# Side-chain swaps in a minibinder against a bacterial tRNA methyltransferase

The target is a putative tRNA (cytidine(34)-2'-O)-methyltransferase from bacteria.

Target sequence: MPLNIVLIEPEIPNNTGNIGRLALATGSKLHLVKPFGFEIDDKRLKRAGLDYWQHLEVIYYDNIDEFFLKNKDAKMVLLSSYGTKTHWDIDFTDDMFLVFGKESVGLPKPLIERYKTQLFKIPLYSKSIRSLNLANAVGIVVYEGLRQIK

Starting binder sequence: PSEEERREVAVGLRKLIALLRDWRRRATDPHQKKFAGLAEEEARRMLRRGAGFEQLEDLYFIVASYLKRRRKDPQAARALRELAALIREFR

Here is the predicted structure of the unmutated complex.
Amino acid sequence: MPLNIVLIEPEIPNNTGNIGRLALATGSKLHLVKPFGFEIDDKRLKRAGLDYWQHLEVIYYDNIDEFFLKNKDAKMVLLSSYGTKTHWDIDFTDDMFLVFGKESVGLPKPLIERYKTQLFKIPLYSKSIRSLNLANAVGIVVYEGLRQIK
Amino acid sequence: PSEEERREVAVGLRKLIALLRDWRRRATDPHQKKFAGLAEEEARRMLRRGAGFEQLEDLYFIVASYLKRRRKDPQAARALRELAALIREFR
């Protein structure tokens, strides 16, 4: 059963491309919420040599509000350093939505406040860094989910 | 939710539906018309299933978020003021 990877307003095309490969490899759906920090079209993906994109189920949303309106009944967790529980504490289920923020600032503050009981973090054990690369964070969380569901 | 809660939520949903229909009618921006229609469909679905206060508050939040991002449009600004009044009634 697929998981649903959600990228809120992603900014870096390489991260989105890598996450697309991860989604295909794991049988997950990819949800992309505009605006993007880059342009996405079929020609651009083909020129980058990312032909797997045409095999991937990608759902686009005009904005954050449309995403939440269309998916308000979905079971979802949001990944944020503001979470008090870790990604290990997520009770993963089939078709669960895993929501990730943009690279520069993470999730918008109103979402953090609104959904604070659904926030989970990936713990960091070094004070020398403040966050993981978005594609790495998605991979860590998705594979913990697959480990629990399998 | 309790039967009393469902009745109170239904009042809020019907008022929201009226607001959304009026906004959709007044708006000239097709994107606003589309969103208002989607939100009205969701409010009607919530009425049929007997949604509770949490679901109503979520829908209010989503519609308010959309309108706040478009407050320079006079029709969206008017709808936002009307929605704020509705939210205060259920606080």
């Amino acid at each position: 059963m697929p998981l649903n990877i959600v990228l809120i307003e992603p900014e870096i095309p390489n991260n989105t491309g890598n996450i697309g490969r991860l989604a295909l490899a794991t049988g997950s759906k990819l949800h992309l919420v505009k605006p993007f920090g880059f342009e996405i079209d079929d020609k651009r993906l083909k020129r980058a040599g990312l032909d797997y994109w045409q095999h991937l189920e990608v759902i686009y949303y005009d904005n954050i509000d449309e995403f939440f309106l269309k998916n308000k009944d979905a079971k979802m967790v949001l990944l944020s350093s503001y979470g008090t529980k870790t990604h290990w504490d997520i009770d993963f289920t089939d078709d669960m939505f895993l929501v990730f923020g943009k690279e520069s600032v993470g999730l918008p503050k109103p979402l953090i406040e609104r959904y604070k009981t659904q926030l989970f973090k990936i713990p960091l054990y070094s004070k020398s860094i403040r966050s993981l690369n978005l594609a790495n964070a998605v991979g860590i969380v998705v594979y913990e989910g697959l480990r629990q569901i399998k | 939710p309790s039967e009393e809660e469902r009745r109170e939520v239904a009042v809020g949903l019907r008022k929201l539906i009226a607001l959304l229909r009026d906004w959709r009618r007044r708006a000239t921006d097709p994107h606003q018309k589309k969103f208002a229609g989607l939100a009205e469909e969701e409010a009607r679905r919530m009425l049929r299933r007997g949604a509770g206060f949490e679901q109503l508050e979520d829908l209010y939040f989503i519609v308010a978020s959309y309108l706040k991002r478009r407050r320079k449009d006079p029709q969206a600004a008017r709808a936002l003021r009307e929605l704020a009044a509705l939210i205060r009634e259920f606080r």

Every structure and binding outcome here is a computed prediction, with no laboratory measurement behind it.

1. Q: The starting binder is the first parent, the design to beat. Its Met46, on helix 2, rests against target Lys72, while its Leu59, on helix 3, grazes target Leu69. Is there any binding penalty from M46W with L59W?

A: Yes, a large predicted penalty, so the parent stays. No reliable bound arrangement emerges. The bulky tryptophans may crowd the interface, but neither can be blamed alone.

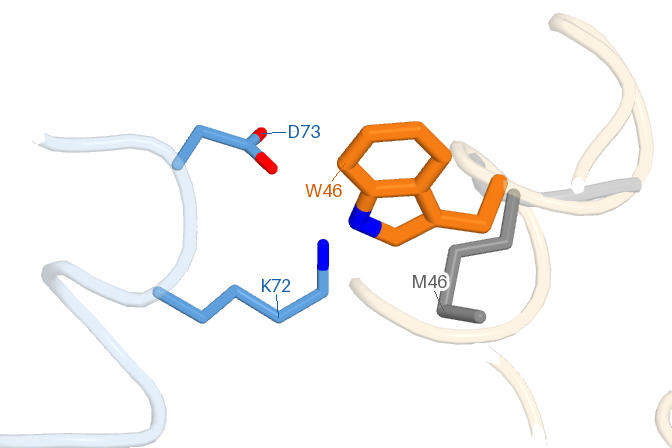
M46W is overlaid on the parent's pose near target Lys72 and Asp73, with the old side chain gray, the new one orange and target residues blue. These views use one predicted model apiece and draw its polar contacts as dashes; the description keeps to bonds found in a majority of the models.

2. Q: Binder Phe35, on helix 2, lies against target Asp65 and Leu69. Should we expect F35I to leave binding intact, or change it?

A: The prediction is a change, much for the worse, and the swap is dropped. The binder's placement becomes uncertain. Short, branched isoleucine probably cannot cover the target helix as the flat ring does.

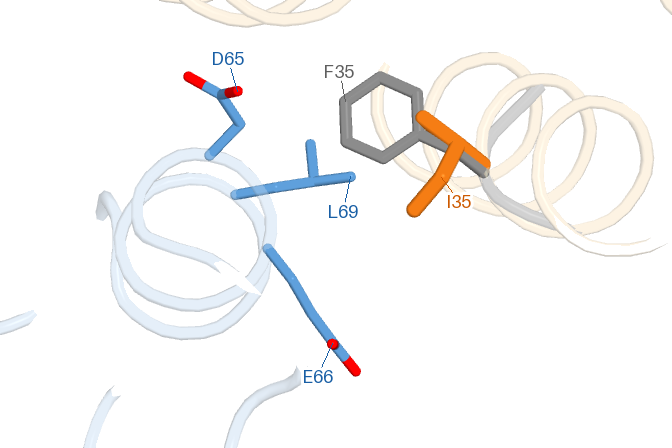
F35I is overlaid on the parent's pose beside target Asp65, Glu66 and Leu69.

3. Q: Binder Leu59 only brushes target Leu69. For binding, is the L59E variant an improvement or a regression over the parent?

A: A predicted regression, so leucine stays. There is no dependable model of the contacts to explain it, though a charge may sit poorly in a partly buried spot.

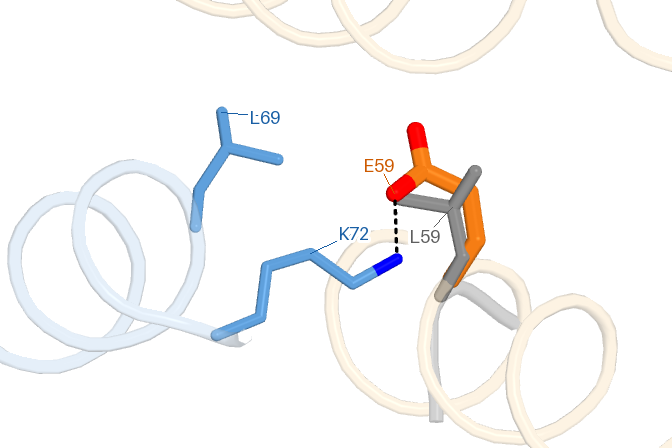
L59E is shown with target Leu69 and Lys72.

4. Q: Binder Phe35 still covers target Asp65 and Leu69. Is there any binding penalty from F35L?

A: Yes, a heavy one is predicted, and phenylalanine remains. The variant finds no convincing fit. Leucine and isoleucine are both hydrophobic, so their losses suggest that the ring's size and shape matter.

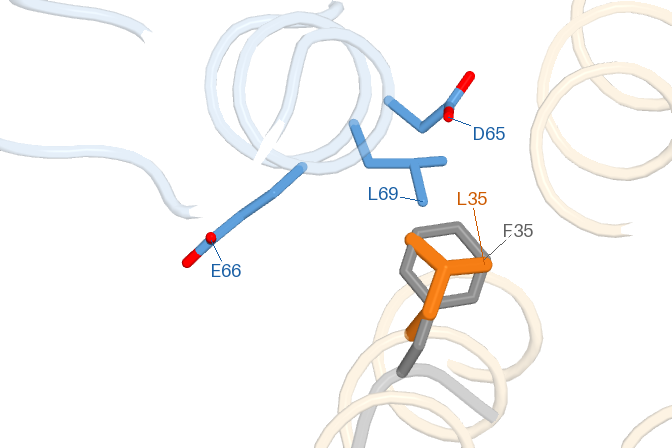
F35L is shown with target Asp65, Glu66 and Leu69.

5. Q: Binder Phe61, on helix 3, leans on target Arg114, and binder Phe35 on target Asp65 and Leu69. Should we expect F35L with F61Y to preserve binding, or change it?

A: Expect a change, sharply for the worse, which leaves the parent in place. The bound arrangement is again unclear. F35L alone is enough for a large loss, so we learn little about tyrosine except that it offers no apparent rescue.

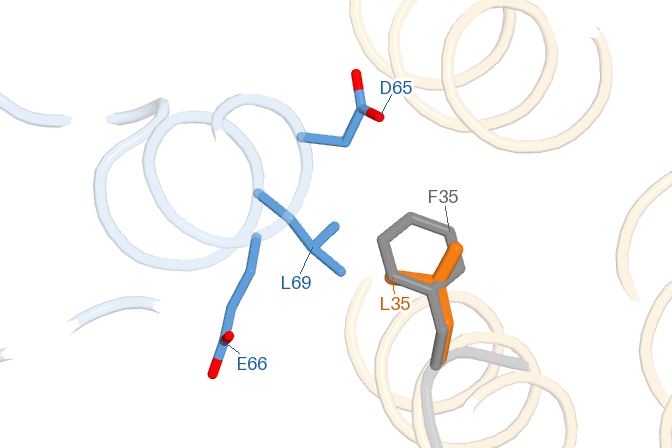
F35L in the paired variant is overlaid on the parent's pose near target Asp65, Glu66 and Leu69.

6. Q: Binder Glu57, on helix 3, meets target Arg114 through a backbone hydrogen bond. Is E57D an improvement or a regression in binding?

A: A large predicted improvement, and this variant becomes the parent. Asp57 forms a salt bridge with Arg114. The charge is unchanged, so the shorter side chain probably places its carboxylate better against the arginine.

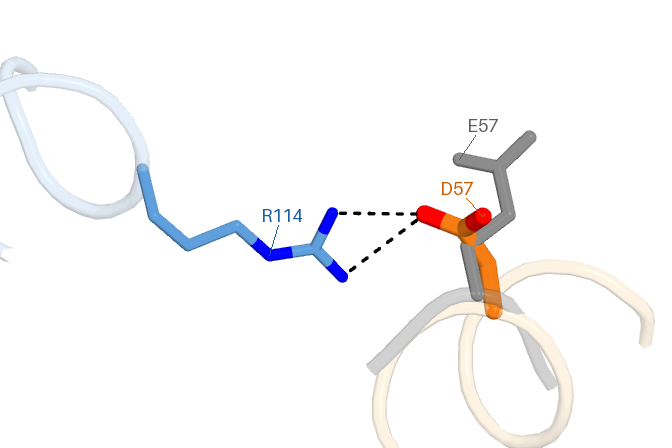
E57D is shown with target Arg114.

7. Q: Binder His31, on helix 2, makes glancing contact with Asp62 in a target loop. Does H31E carry any binding penalty?

A: None; it brings a predicted bonus and joins the parent. Glu31 only skims target Asp62 and Asn63, so the contacts do not explain the gain.

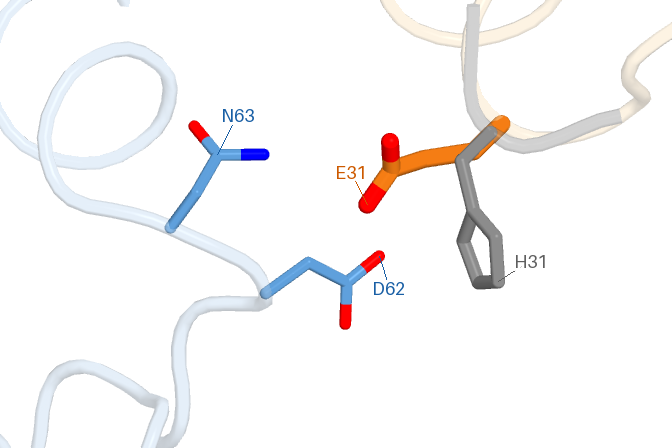
H31E is shown with target Asp62 and Asn63.

8. Q: Binder Glu31 now sits just within reach of target Asp62 and Asn63. Should we expect E31Q to leave binding intact, or change it?

A: Predicted binding stays intact, and the parent keeps Glu31. Glutamine makes no lasting target contact. It is similar in size but neutral, which suggests that the negative charge is dispensable.

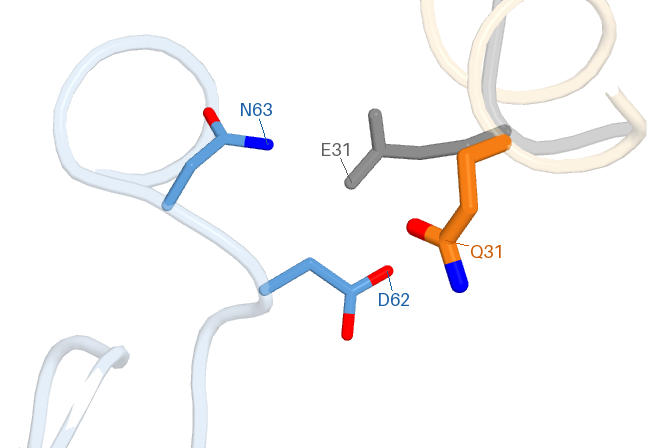
E31Q is shown with target Asp62 and Asn63.

9. Q: Binder Met46 lies against target Lys72, and binder Phe61 against target Arg114. Is M46F with F61R an improvement or a regression in binding?

A: A steep predicted regression, and neither swap is kept. The complex cannot be modelled with confidence. Arg61 might repel Arg114, or a rigid ring might fit badly at 46; this pair cannot separate the possibilities.

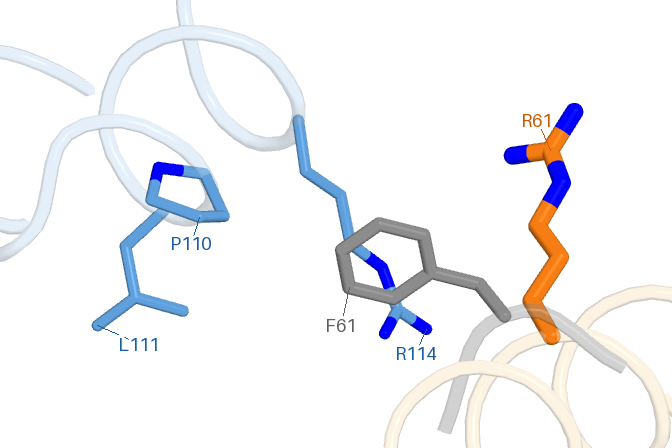
F61R is shown with target Pro110, Leu111 and Arg114.

10. Q: Binder Leu38, on helix 2, nestles against target Glu66 and Lys70. Binder Tyr66, on helix 3, touches target Asn63 and Asp65, with a backbone hydrogen bond to the latter. Is there any binding penalty from L38N with Y66N?

A: Yes, a severe predicted penalty, so both are discarded. Asn38 hydrogen-bonds to target Glu66, while Asn66 touches and hydrogen-bonds to target Asp65. Binder Ala39 settles onto target Leu69, but binder Ile62 loses contact with Asp65. The new hydrogen bonds probably fail to repay the packing lost with the larger side chains, though each swap's share is unknown.

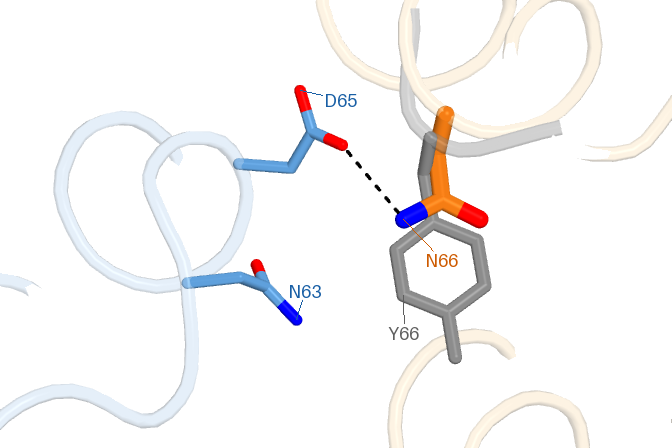
Y66N is shown with target Asn63 and Asp65.

11. Q: Binder Glu31 has only faint contact with target Asp62 and Asn63. Should we expect E31A to preserve binding, or change it?

A: Expect binding to hold about level, so the parent is unchanged. Alanine has no consistent target partner. With glutamate, glutamine and alanine performing alike, the earlier gain may come from removing histidine.

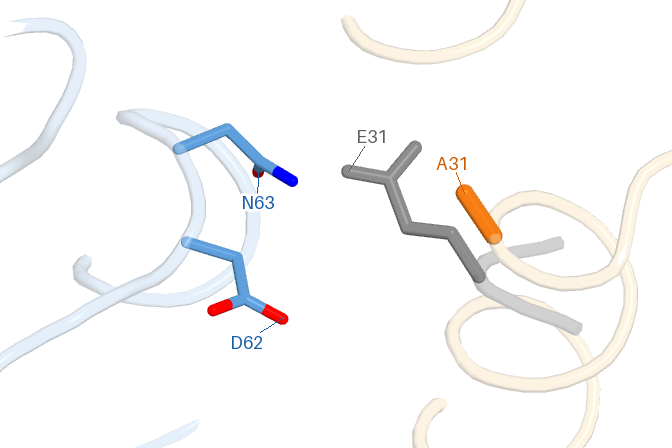
E31A is shown with target Asp62 and Asn63.

12. Q: Binder Ala39, on helix 2, just reaches target Leu69. For binding, is A39M an improvement or a regression over the parent?

A: A major predicted regression, and alanine stays. No trustworthy placement is found. The gap probably has room for a methyl group but not for methionine, so a light contact need not signal space to fill.

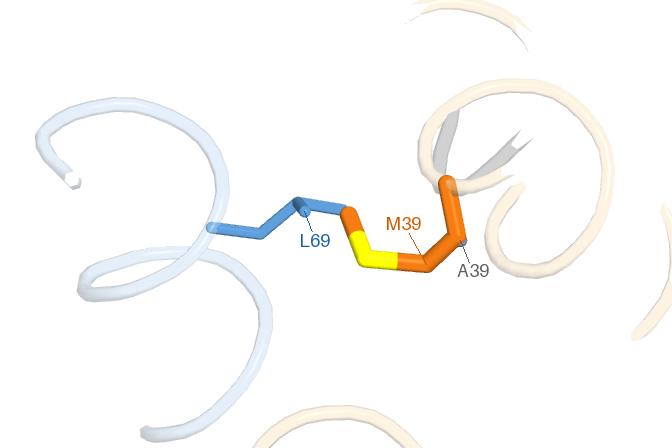
A39M is overlaid on the parent's pose beside target Leu69.

13. Q: Binder Asp57 holds target Arg114 through a salt bridge and a backbone hydrogen bond. Is there any binding penalty from D57N?

A: Yes, the computed penalty is large, and aspartate is retained. Asn57 hardly meets Arg114. Asparagine keeps the size without the charge, whereas glutamate has the charge with extra length, so this position appears to need both short reach and negative charge.

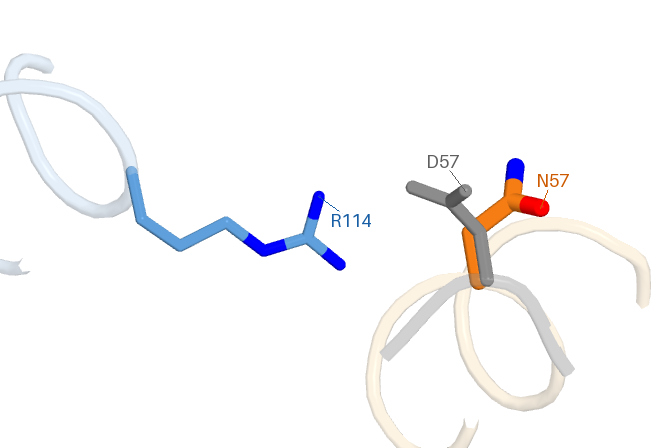
D57N is shown with target Arg114.

14. Q: Binder Met46 rests on target Lys72. Binder Tyr66 lies against target Asn63 and Asp65, sharing a backbone hydrogen bond with Asp65. Should we expect M46D with Y66F to leave binding intact, or change it?

A: Expect a change for the better, and both swaps enter the parent. Asp46 forms a salt bridge with Lys72, despite the like charge of target Asp73 nearby. Phe66 keeps the Asp65 contacts but lets go of Asn63. Binder Ala39, Leu59 and Phe61 gain packing against target Leu69, Lys72 and Leu111, respectively. The new charge pair and a closer fit may both help, but neither swap is tested alone.

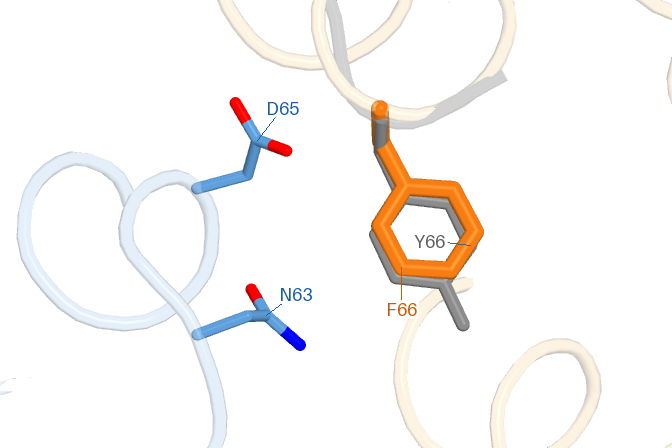
Y66F is shown with target Asn63 and Asp65.

15. Q: Binder Lys15, on helix 1, has no regular contact with the target. Is K15R an improvement or a regression in binding?

A: Neither; it is predicted to perform on par, and lysine stays. Arginine also finds no target partner, so trading positive side chains away from the interface probably changes little.

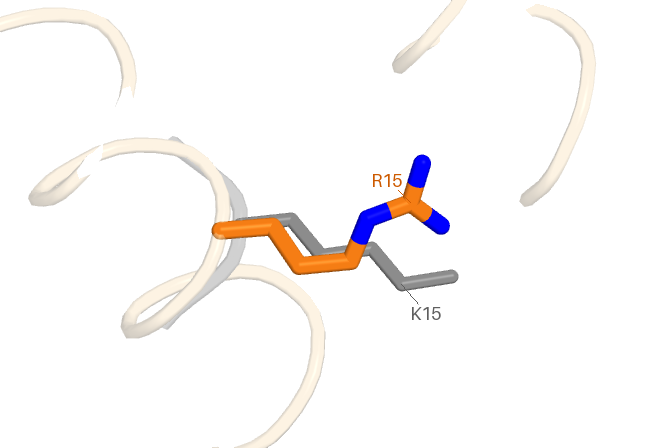
K15R is shown, with no target residue near enough to draw.

16. Q: Binder Lys34, on helix 2, forms salt bridges with target Asp62 and Glu66. Does K34S carry any binding penalty?

A: Yes, a large one in the prediction, so the parent stands. Ser34 makes no sustained target contact, and binder Leu38 loses its packing against Glu66. Serine presumably lacks both the reach and the charge for this acidic patch.

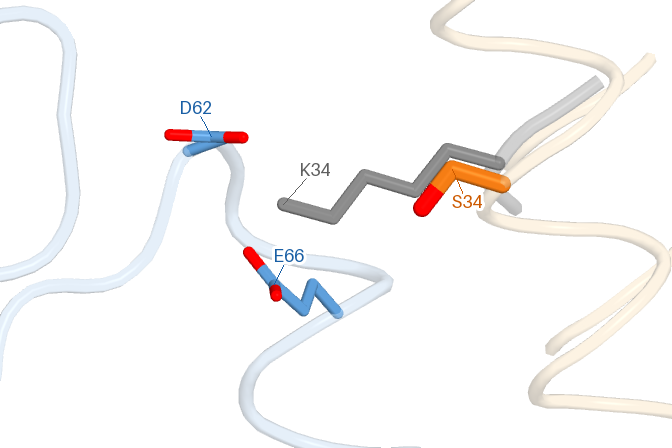
K34S is shown with target Asp62 and Glu66.

The best design overall is variant 14, which carries H31E, M46D, E57D and Y66F. Its predicted binding is far better than that of the start, and its interface is modelled with confidence.

Final binder sequence: PSEEERREVAVGLRKLIALLRDWRRRATDPEQKKFAGLAEEEARRDLRRGAGFEQLDDLYFIVASFLKRRRKDPQAARALRELAALIREFR

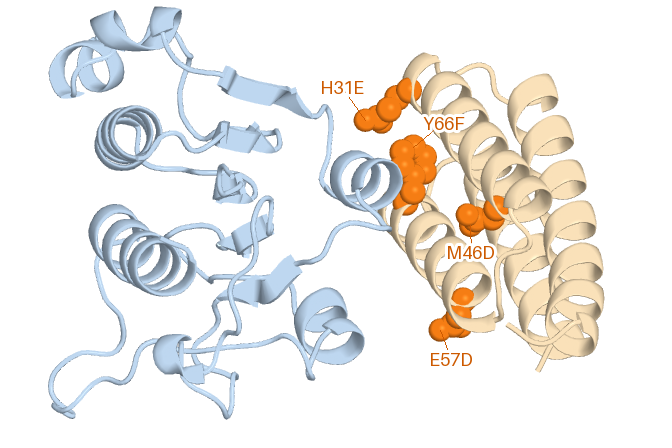
The whole final complex shows the target in pale blue and the binder in pale orange, with side chains that differ from the start as orange spheres.

For this target, the predictions favor charges on binder helices 2 and 3 that match each local patch. The clearest cases are a long, positive Lys34 for target Asp62 and Glu66, and a short, negative Asp57 for target Arg114. Binder Asp46 facing target Lys72 is favored too, though only tested alongside Phe66. Other modelled salt bridges, never varied, join binder Glu42 to target Lys72, binder Arg45 and Arg49 to target Asp73, binder Asp58 to target Arg114, and binder Arg69 to target Asp65.

Among those charges, the predictions favor close hydrophobic packing on the target helix around Asp65 and Leu69, with an aromatic ring at binder position 35 and a small side chain at 39. They also favor leucine over glutamate at 59. The case for binder Leu38, Phe61 and Phe66 rests on paired swaps, and for Ile62 on contacts alone. Binder positions 15 and 31 allow some freedom, although histidine at 31 fares worse. The changes to avoid are losing the ring at 35, adding bulk at 39, removing the charge at 34 or 57, and putting small polar side chains at 38 and 66 together.